The target was an HTH hxlR-type domain-containing protein.

Target sequence: MRIPEPFPVPAASELVTSMEEPCSIAAAVSIVGEKWTLLVLREAFSGVTRFDEFLRRTGCSSAILSSRLKALVTYGILRRVPYQEPGDRVRDAYRLTRAGVDLLPAIVALMQWGDRYLTPDGEGPMLLRDRESGTPIHVALVNALGEPVAPKNSMRERNPRYGRGENRAATAADTPPANG

Starting minibinder sequence: HISPQKLKIIERVANIIDPLYILQAAGASNEEIIEKLKEAARKNFPKLSDEQVDRLLEVILDLIAKNPGSPEIATLVADELLKKHKDIADKVN

Co-folded model of the target and the binder:
Amino acid sequence: MRIPEPFPVPAASELVTSMEEPCSIAAAVSIVGEKWTLLVLREAFSGVTRFDEFLRRTGCSSAILSSRLKALVTYGILRRVPYQEPGDRVRDAYRLTRAGVDLLPAIVALMQWGDRYLTPDGEGPMLLRDRESGTPIHVALVNALGEPVAPKNSMRERNPRYGRGENRAATAADTPPANG
Amino acid sequence: HISPQKLKIIERVANIIDPLYILQAAGASNEEIIEKLKEAARKNFPKLSDEQVDRLLEVILDLIAKNPGSPEIATLVADELLKKHKDIADKVN
């Protein structure tokens, strides 16, 4: 019995390599870098699966929510699971895929930053704790040994496979911009 | 016009697939994943024999591999069970 490896869905598989300037961050942001999309993902991580619950919890319009859920399904972050309440038509629930679950650290990183810099005392409204130790969880850089890495000790280098260029712009991959 | 049996199979299959994705994201070993999938299969299809559990998981994993990122994977599994594995499909209770 073989566990399948998580590979990109066909709609997403060439998104980075098809860009004039290949950038994984820009590709990811094109899918999830929108306010309502991020709030939908926040609710999905809280266990929300149904349209009406997403609508109520995010506060966005029905048209926006429909558009965002459709995009998340198209790019393989959510999947549809049909259900039917008695006396009602068949509807779709939306459940996370492996790719969707793998976005949790990014959502937690946004929450950490918001807690630290957008509150008067560094404490946000939601607490995330390790079940075993009872202590707070945070997102950090770790190396292949699982050890924390300070940001100043990280090094970027161009991936040479992008320099070989059959299906992408030569040397177009750049260091992600250092923005504020 | 989706039969009640098919809807129930879809829900139960989705409940088996959820822990697969969670455990893969957590970096669980293949052995741990298989063990947890068998546990989820027995919970969602409690009337299955051990051979039927193994065959259900083979169908699920094969269809996931053949349809990477399919947005309707639980429905594809339900269709396959109803078409080729009615002994399993009929035990969805």
């Amino acid at each position: 019995m073989r566990i399948p490896e998580p590979f990109p869905v066909p709609a997403a598989s060439e998104l980075v390599t098809s860009m004039e300037e290949p950038c994984s961050i820009a590709a990811a942001v094109s899918i999830v870098g929108e306010k309502w999309t991020l709030l939908v993902l926040r609710e999905a991580f809280s266990g929300v699966t149904r349209f009406d619950e997403f609508l109520r919890r995010t506060g966005c319009s029905s048209a926006i929510l429909s558009s965002r859920l459709k995009a998340l399904v198209t790019y393989g972050i959510l999947r549809r699971v049909p259900y039917q309440e008695p006396g009602d038509r068949v509807r779709d629930a939306y459940r996370l895929t492996r790719a969707g679950v793998d976005l949790l650290p990014a959502i937690v990183a946004l929450m950490q930053w918001g807690d630290r810099y957008l509150t008067p005392d560094g404490e946000g409204p939601m607490l995330l704790r390790d079940r075993e130790s009872g202590t707070p969880i945070h997102v950090a850089l770790v190396n292949a040994l699982g050890e924390p890495v300070a940001p100043k000790n990280s090094m970027r280098e161009r991936n040479p496979r992008y320099g070989r260029g059959e299906n992408r712009a030569a040397t177009a991959a750049d260091t992600p911009p250092a923005n504020g | 016009h989706i039969s009640p049996q098919k809807l129930k199979i879809i829900e139960r299959v989705a409940n088996i697939i959820d822990p697969l994705y969670i455990l893969q994201a957590a970096g669980a070993s293949n052995e741990e994943i298989i063990e947890k999938l068998k546990e989820a299969a027995r919970k969602n299809f409690p009337k299955l024999s051990d051979e039927q559990v193994d065959r259900l998981l083979e169908v699920i994993l094969d269809l996931i591999a053949k349809n990477p990122g399919s947005p309707e994977i639980a429905t594809l599994v339900a269709d396959e069970l109803l078409k080729k594995h009615k002994d399993i499909a009929d035990k969805v209770n």

All structures and binding outcomes were computed, and none were measured.

## Step 1: L7A/P68I

Introduced into the starting design, L7A/P68I produced a large loss in predicted binding. Binder Leu7 had packed against target Pro82, Tyr83 and Gln84, while binder Pro68 only grazed target Pro10. The variant had no reliable pose. Shortening Leu7 plausibly removed useful packing, although losing the loop proline may also have mattered.

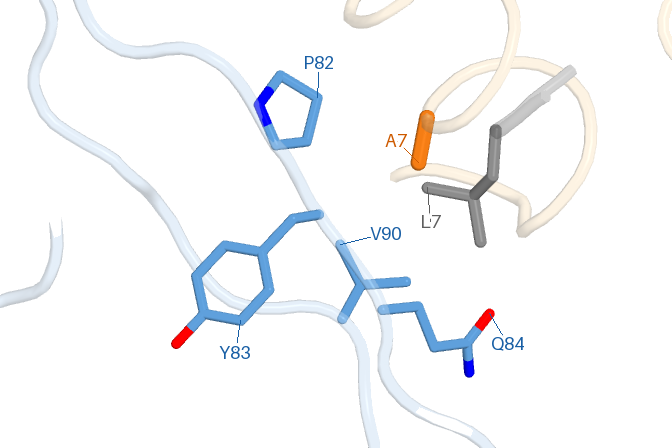
L7A near target Pro82, Tyr83 and Gln84, with the old side chain gray, the new one orange and target residues blue. Each close-up shows one of several predicted models, with close polar atoms joined by dashes; a bond that most other predictions lack is treated as absent in the text.

## Step 2: I33R/E58R

With I33R/E58R, the binder was predicted to bind much less readily. Binder Ile33 and Glu58 had rested against target Ile3 and Met1, respectively. No dependable complex emerged, perhaps because two arginines suited this largely nonpolar N-terminal segment poorly.

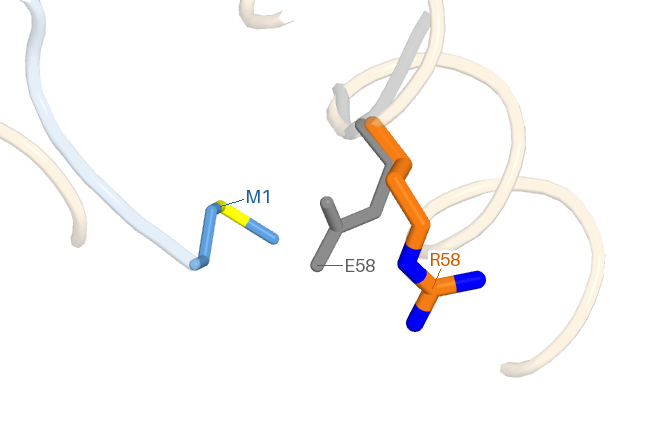
E58R overlaid on the earlier pose, near target Met1.

## Step 3: A25S/N30D

The model indicated that A25S/N30D strengthened the interface. In binder helix 1, Ser25 kept alanine's packing on target Val101 and added a hydrogen bond to target Asp102. Binder Asp30 contacted target Ile3 as asparagine had. The small hydroxyl group offered the likelier explanation, though it was not tested alone. This variant became the incumbent.

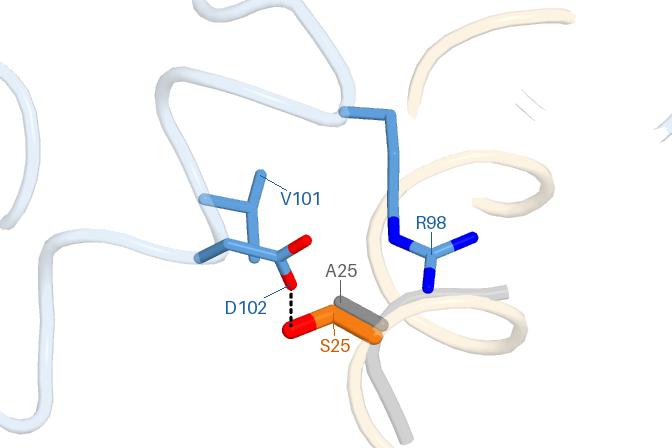
A25S near target Arg98, Val101 and Asp102.

## Step 4: L7M/A14E

The next pair, L7M/A14E, severely hurt predicted binding and left the pose uncertain. Binder Ala14 had sat against target Val81 and Arg95, where glutamate may have been too bulky despite the nearby positive charge. Methionine could also have disturbed binder Leu7's fit against target Pro82 through Gln84.

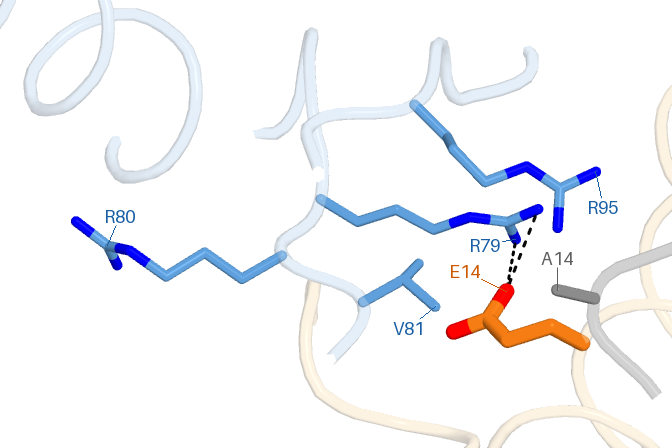
A14E near target Arg79, Val81 and Arg95.

## Step 5: I17L/P71V

I17L/P71V likely made the binder much looser than the incumbent. Binder Leu17 retained little of isoleucine's packing on target Arg79. Binder Pro71 had contacted target Val73 and formed a backbone hydrogen bond with target Arg80, whereas valine lay against target Gly76 and Arg79.

Elsewhere, binder Ala65 gained contact with target Pro4, but binder Leu7, Ile34 and Glu58 lost contacts with target Gln84, Ile3 and the Met1 backbone, respectively. These scattered changes suggested that the binder had shifted.

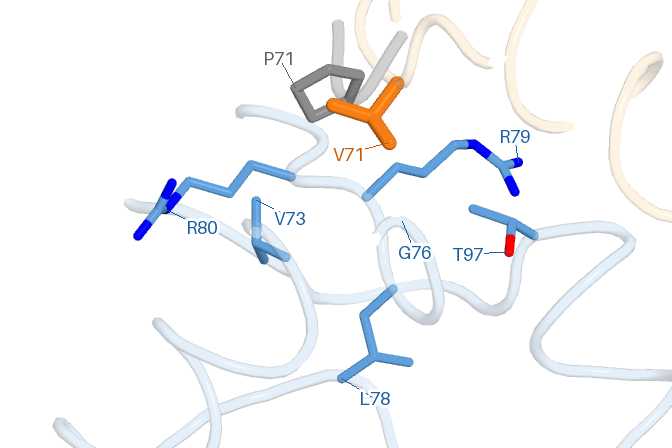
P71V near target Val73, Gly76, Arg79 and Arg80.

## Step 6: A14L

Introduced alone, A14L caused a large loss in predicted binding, and the binder could not be placed reliably. Together with the glutamate variant, this suggested that the space against target Val81 and Arg95 accommodated a methyl group but little more.

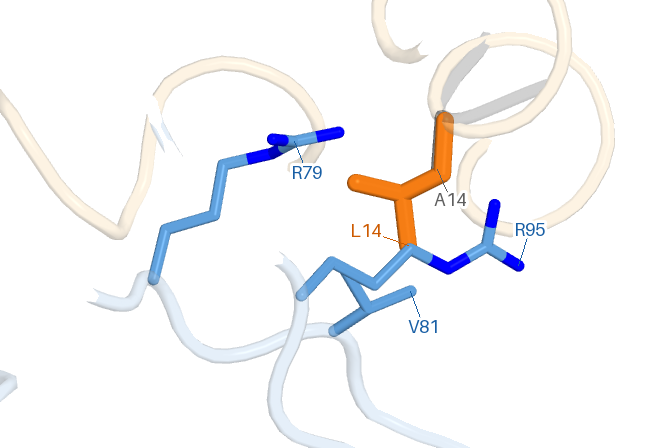
A14L overlaid on the earlier pose, near target Val81 and Arg95.

## Step 7: I10Q

Carrying I10Q, the binder was expected to bind far less readily. Both side chains at this helix 1 position packed on target Pro82, so the contacts did not explain the loss. A polar amide may have been a poorer partner than isoleucine for the proline ring.

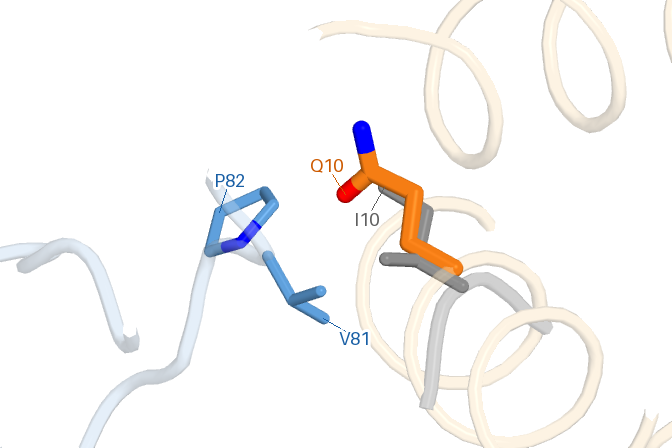
I10Q near target Val81 and Pro82.

## Step 8: L48A/G69Y

According to the model, L48A/G69Y strengthened the interface. Binder loop residue 48 had no stable target contact in either form. Binder Gly69 had only brushed target Phe7 and Val9, whereas tyrosine packed on target Val9 and Pro10. Covering this nonpolar loop with an aromatic ring plausibly outweighed a lost hydrogen bond from binder Glu58 to the target Met1 backbone, although a contribution from L48A could not be excluded. Both mutations were carried forward.

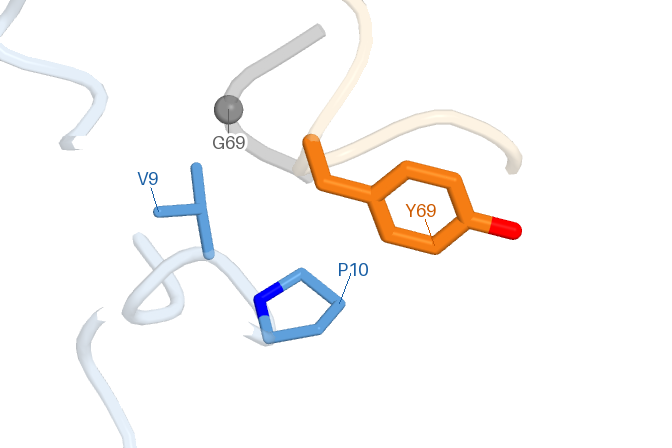
G69Y near target Val9 and Pro10.

## Step 9: D18N

The single mutation D18N badly hurt predicted binding, leaving no trustworthy pose. Binder Asp18, in helix 1, had formed salt bridges with target Arg79 and Arg95. Asparagine is nearly the same size but neutral, which pointed to the negative charge as the essential feature.

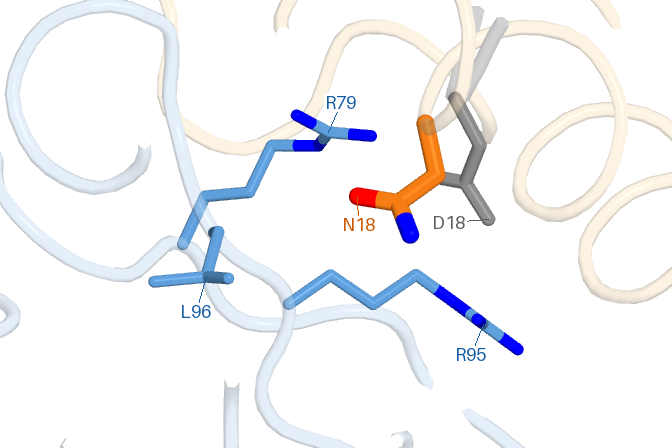
D18N near target Arg79 and Arg95.

## Step 10: D18W/A65P

Relative to the incumbent, D18W/A65P likely gave a far looser binder. No convincing complex formed. Tryptophan removed the charge facing target Arg79 and Arg95, while proline may have distorted binder helix 3 where Ala65 had met target Pro4.

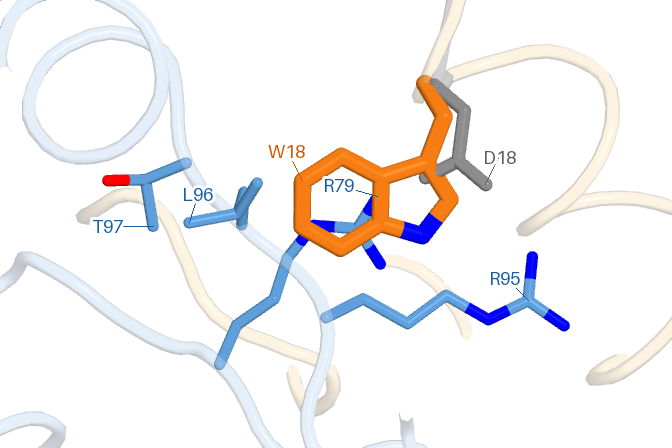
D18W overlaid on the earlier pose, near target Arg79 and Arg95.

## Step 11: Y69W

Introduced into the incumbent, Y69W produced essentially no net change in predicted binding. Tryptophan kept the packing on target Pro10 but lost target Val9, while binder Glu58 regained its hydrogen bond to the target Met1 backbone. Either aromatic ring appeared acceptable, and Tyr69 was retained.

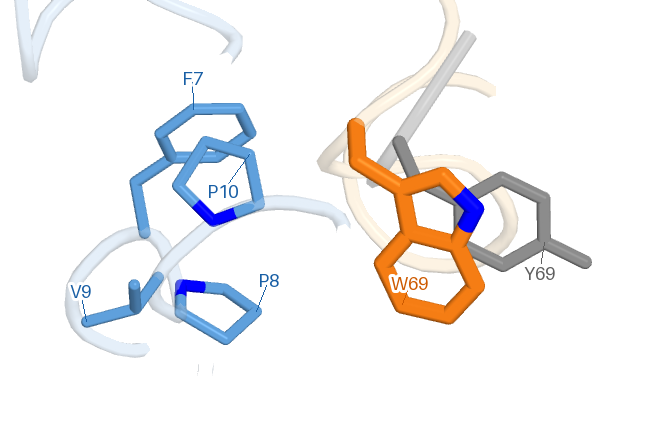
Y69W near target Phe7, Val9 and Pro10.

## Step 12: D18Q/I64M

With D18Q/I64M, the binder was computed to bind much less readily, and its placement was unresolved. Glutamine, like asparagine, lacked the charge to pair with target Arg79 and Arg95. That probably sufficed for the loss, obscuring any effect of replacing binder Ile64 against target Pro4.

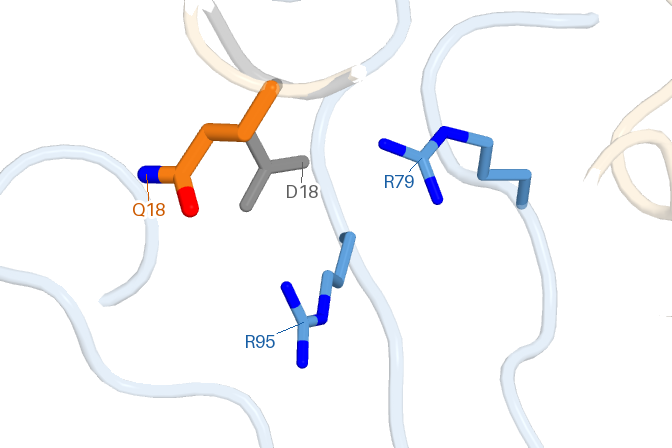
D18Q overlaid on the earlier pose, near target Arg79 and Arg95.

## Step 13: N15W/L20M

The model indicated that N15W/L20M greatly weakened the interface, yielding no credible pose. Binder Asn15 had hydrogen-bonded to target Arg95, while binder Leu20 made only marginal contact with target Ile3. A bulky indole may have disrupted the polar contacts around Arg95, but the mutations were not separated.

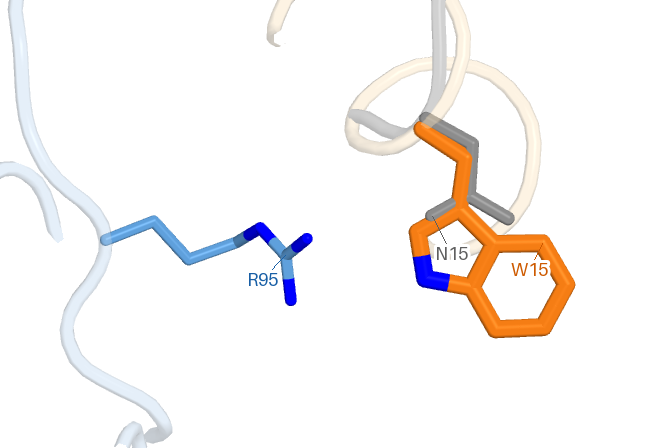
N15W near target Arg95.

## Step 14: I2D/I22V

The pair I2D/I22V hurt predicted binding. Binder Ile2 had packed on target Pro82, but aspartate made no lasting contact, and binder Leu7 lost its packing on target Tyr83. Binder residue 22 skimmed target Val101 in both forms. Reduced nonpolar coverage around Pro82 was therefore the more plausible cause.

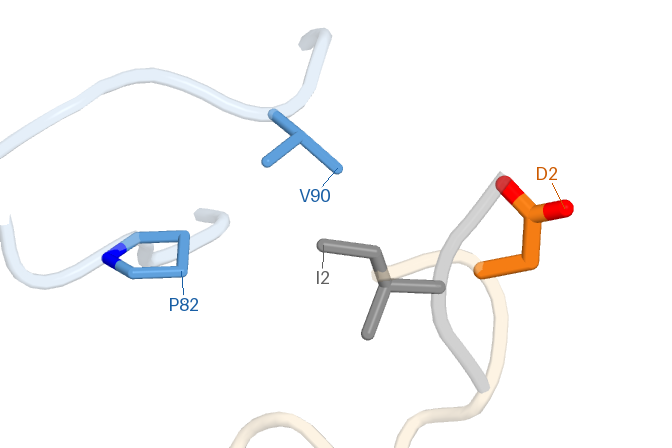
I2D near target Pro82 and Val90.

## Step 15: I22K/S25A

I22K/S25A likely made the binder far looser than the incumbent, and no reliable pose remained. Alanine removed the hydroxyl that bonded to target Asp102, and lysine placed a charge near target Val101. Because the starting design had docked with Ala25, the lysine probably contributed, perhaps by disturbing the binder's own packing.

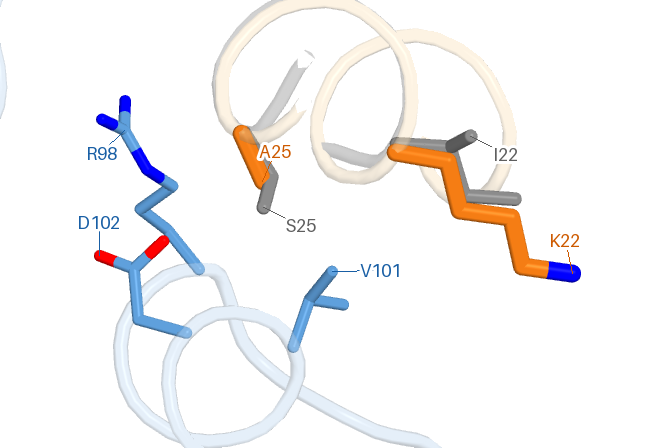
I22K/S25A near target Arg98, Val101 and Asp102.

## Step 16: A74E

Added to the incumbent, A74E produced a gain in predicted binding. Binder Ala74, in helix 4, had made no consistent target contact. The longer glutamate reached target Arg79, packing against it and forming a salt bridge. This apparently gave the arginine another acidic partner alongside binder Asp18, and the variant became the incumbent.

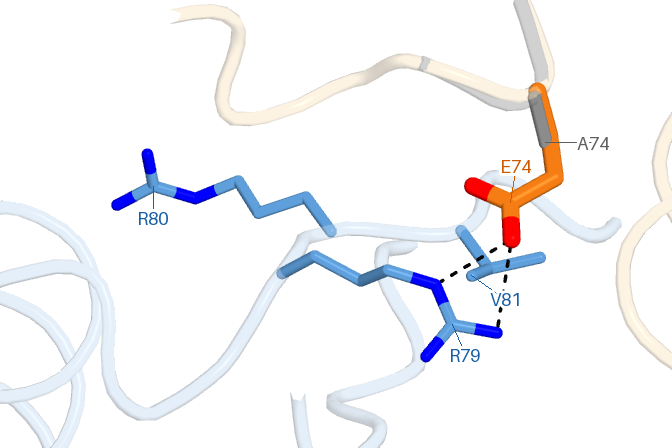
A74E near target Arg79, Arg80 and Val81.

## Step 17: D18W/P71W

Bearing D18W/P71W, the binder was predicted to bind far less readily and could not be docked with confidence. Binder residue 18 again lost the charge suited to target Arg79 and Arg95. Tryptophan at binder position 71 may also have disturbed the backbone hydrogen bond to target Arg80.

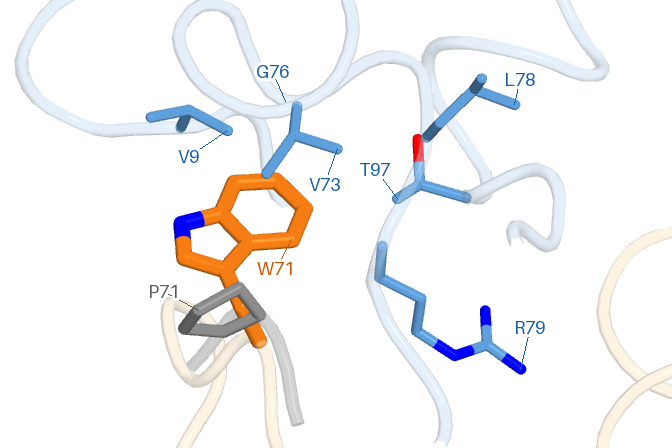
P71W near target Val73, Gly76 and Arg79.

## Step 18: D30N/E58Q

In the model, D30N/E58Q left interface strength about the same. Binder Asn30 packed on target Ile3 as aspartate had, while binder Gln58 kept only faint contact with target Met1. Neither negative charge appeared necessary, consistent with Ser25 explaining the gain in step 3. The incumbent was kept.

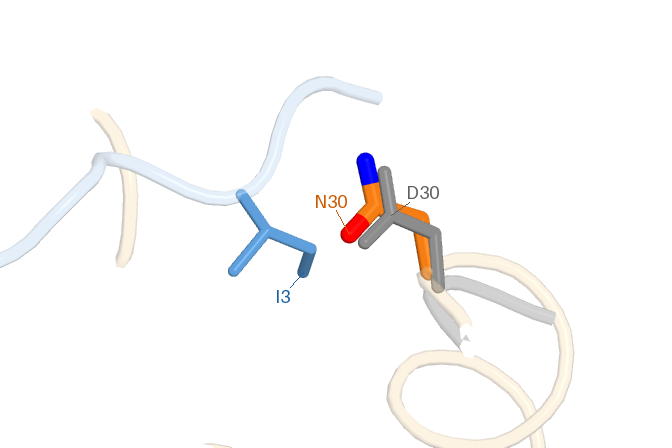
D30N near target Ile3.

## Final design

The best design, reached in step 16, carried A25S/N30D/L48A/G69Y/A74E. It was predicted to bind far better than the starting design, through a confidently modelled interface.

Final sequence: HISPQKLKIIERVANIIDPLYILQSAGASDEEIIEKLKEAARKNFPKASDEQVDRLLEVILDLIAKNPYSPEIETLVADELLKKHKDIADKVN

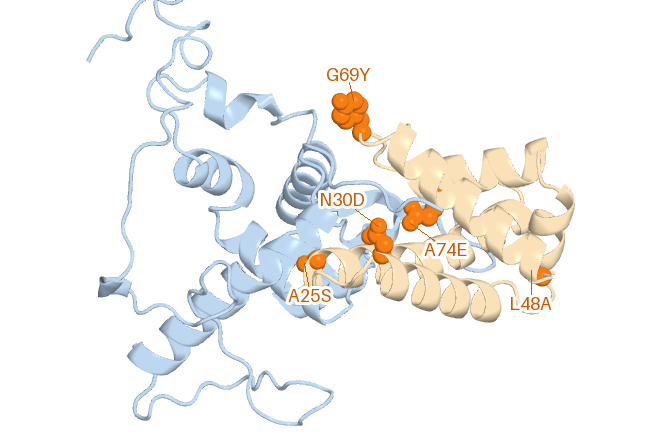
The final complex, with the target pale blue, the binder pale orange and side chains differing from the start as orange spheres.

## What the predictions favored

The predictions favored acidic side chains facing the target's strand arginines: binder Asp18 against Arg79 and Arg95, and binder Glu74 against Arg79. Nearby, they favored a small residue at binder position 14 and nonpolar side chains at positions 2, 7 and 10 around target Pro82. Binder Asn15, Ser25 and the Pro71 backbone supplied hydrogen bonds to target Arg95, Asp102 and Arg80, respectively.

An aromatic residue at binder position 69 suited the target loop around Pro10, with tyrosine contacting Phe7 and Pro10 in the final model. Binder Ile33, Ile34, Leu57, Leu61 and Ile64 provided nonpolar packing for target Met1, Ile3 and Pro4. Binder Tyr21 and Gln24, never varied, both lay against target Arg98.

The clearest changes to avoid were neutralizing binder Asp18, enlarging Ala14 and making Ile10 polar. Paired mutations also argued, less directly, against replacing binder Pro71 or placing positive charges at binder positions 22, 33 and 58.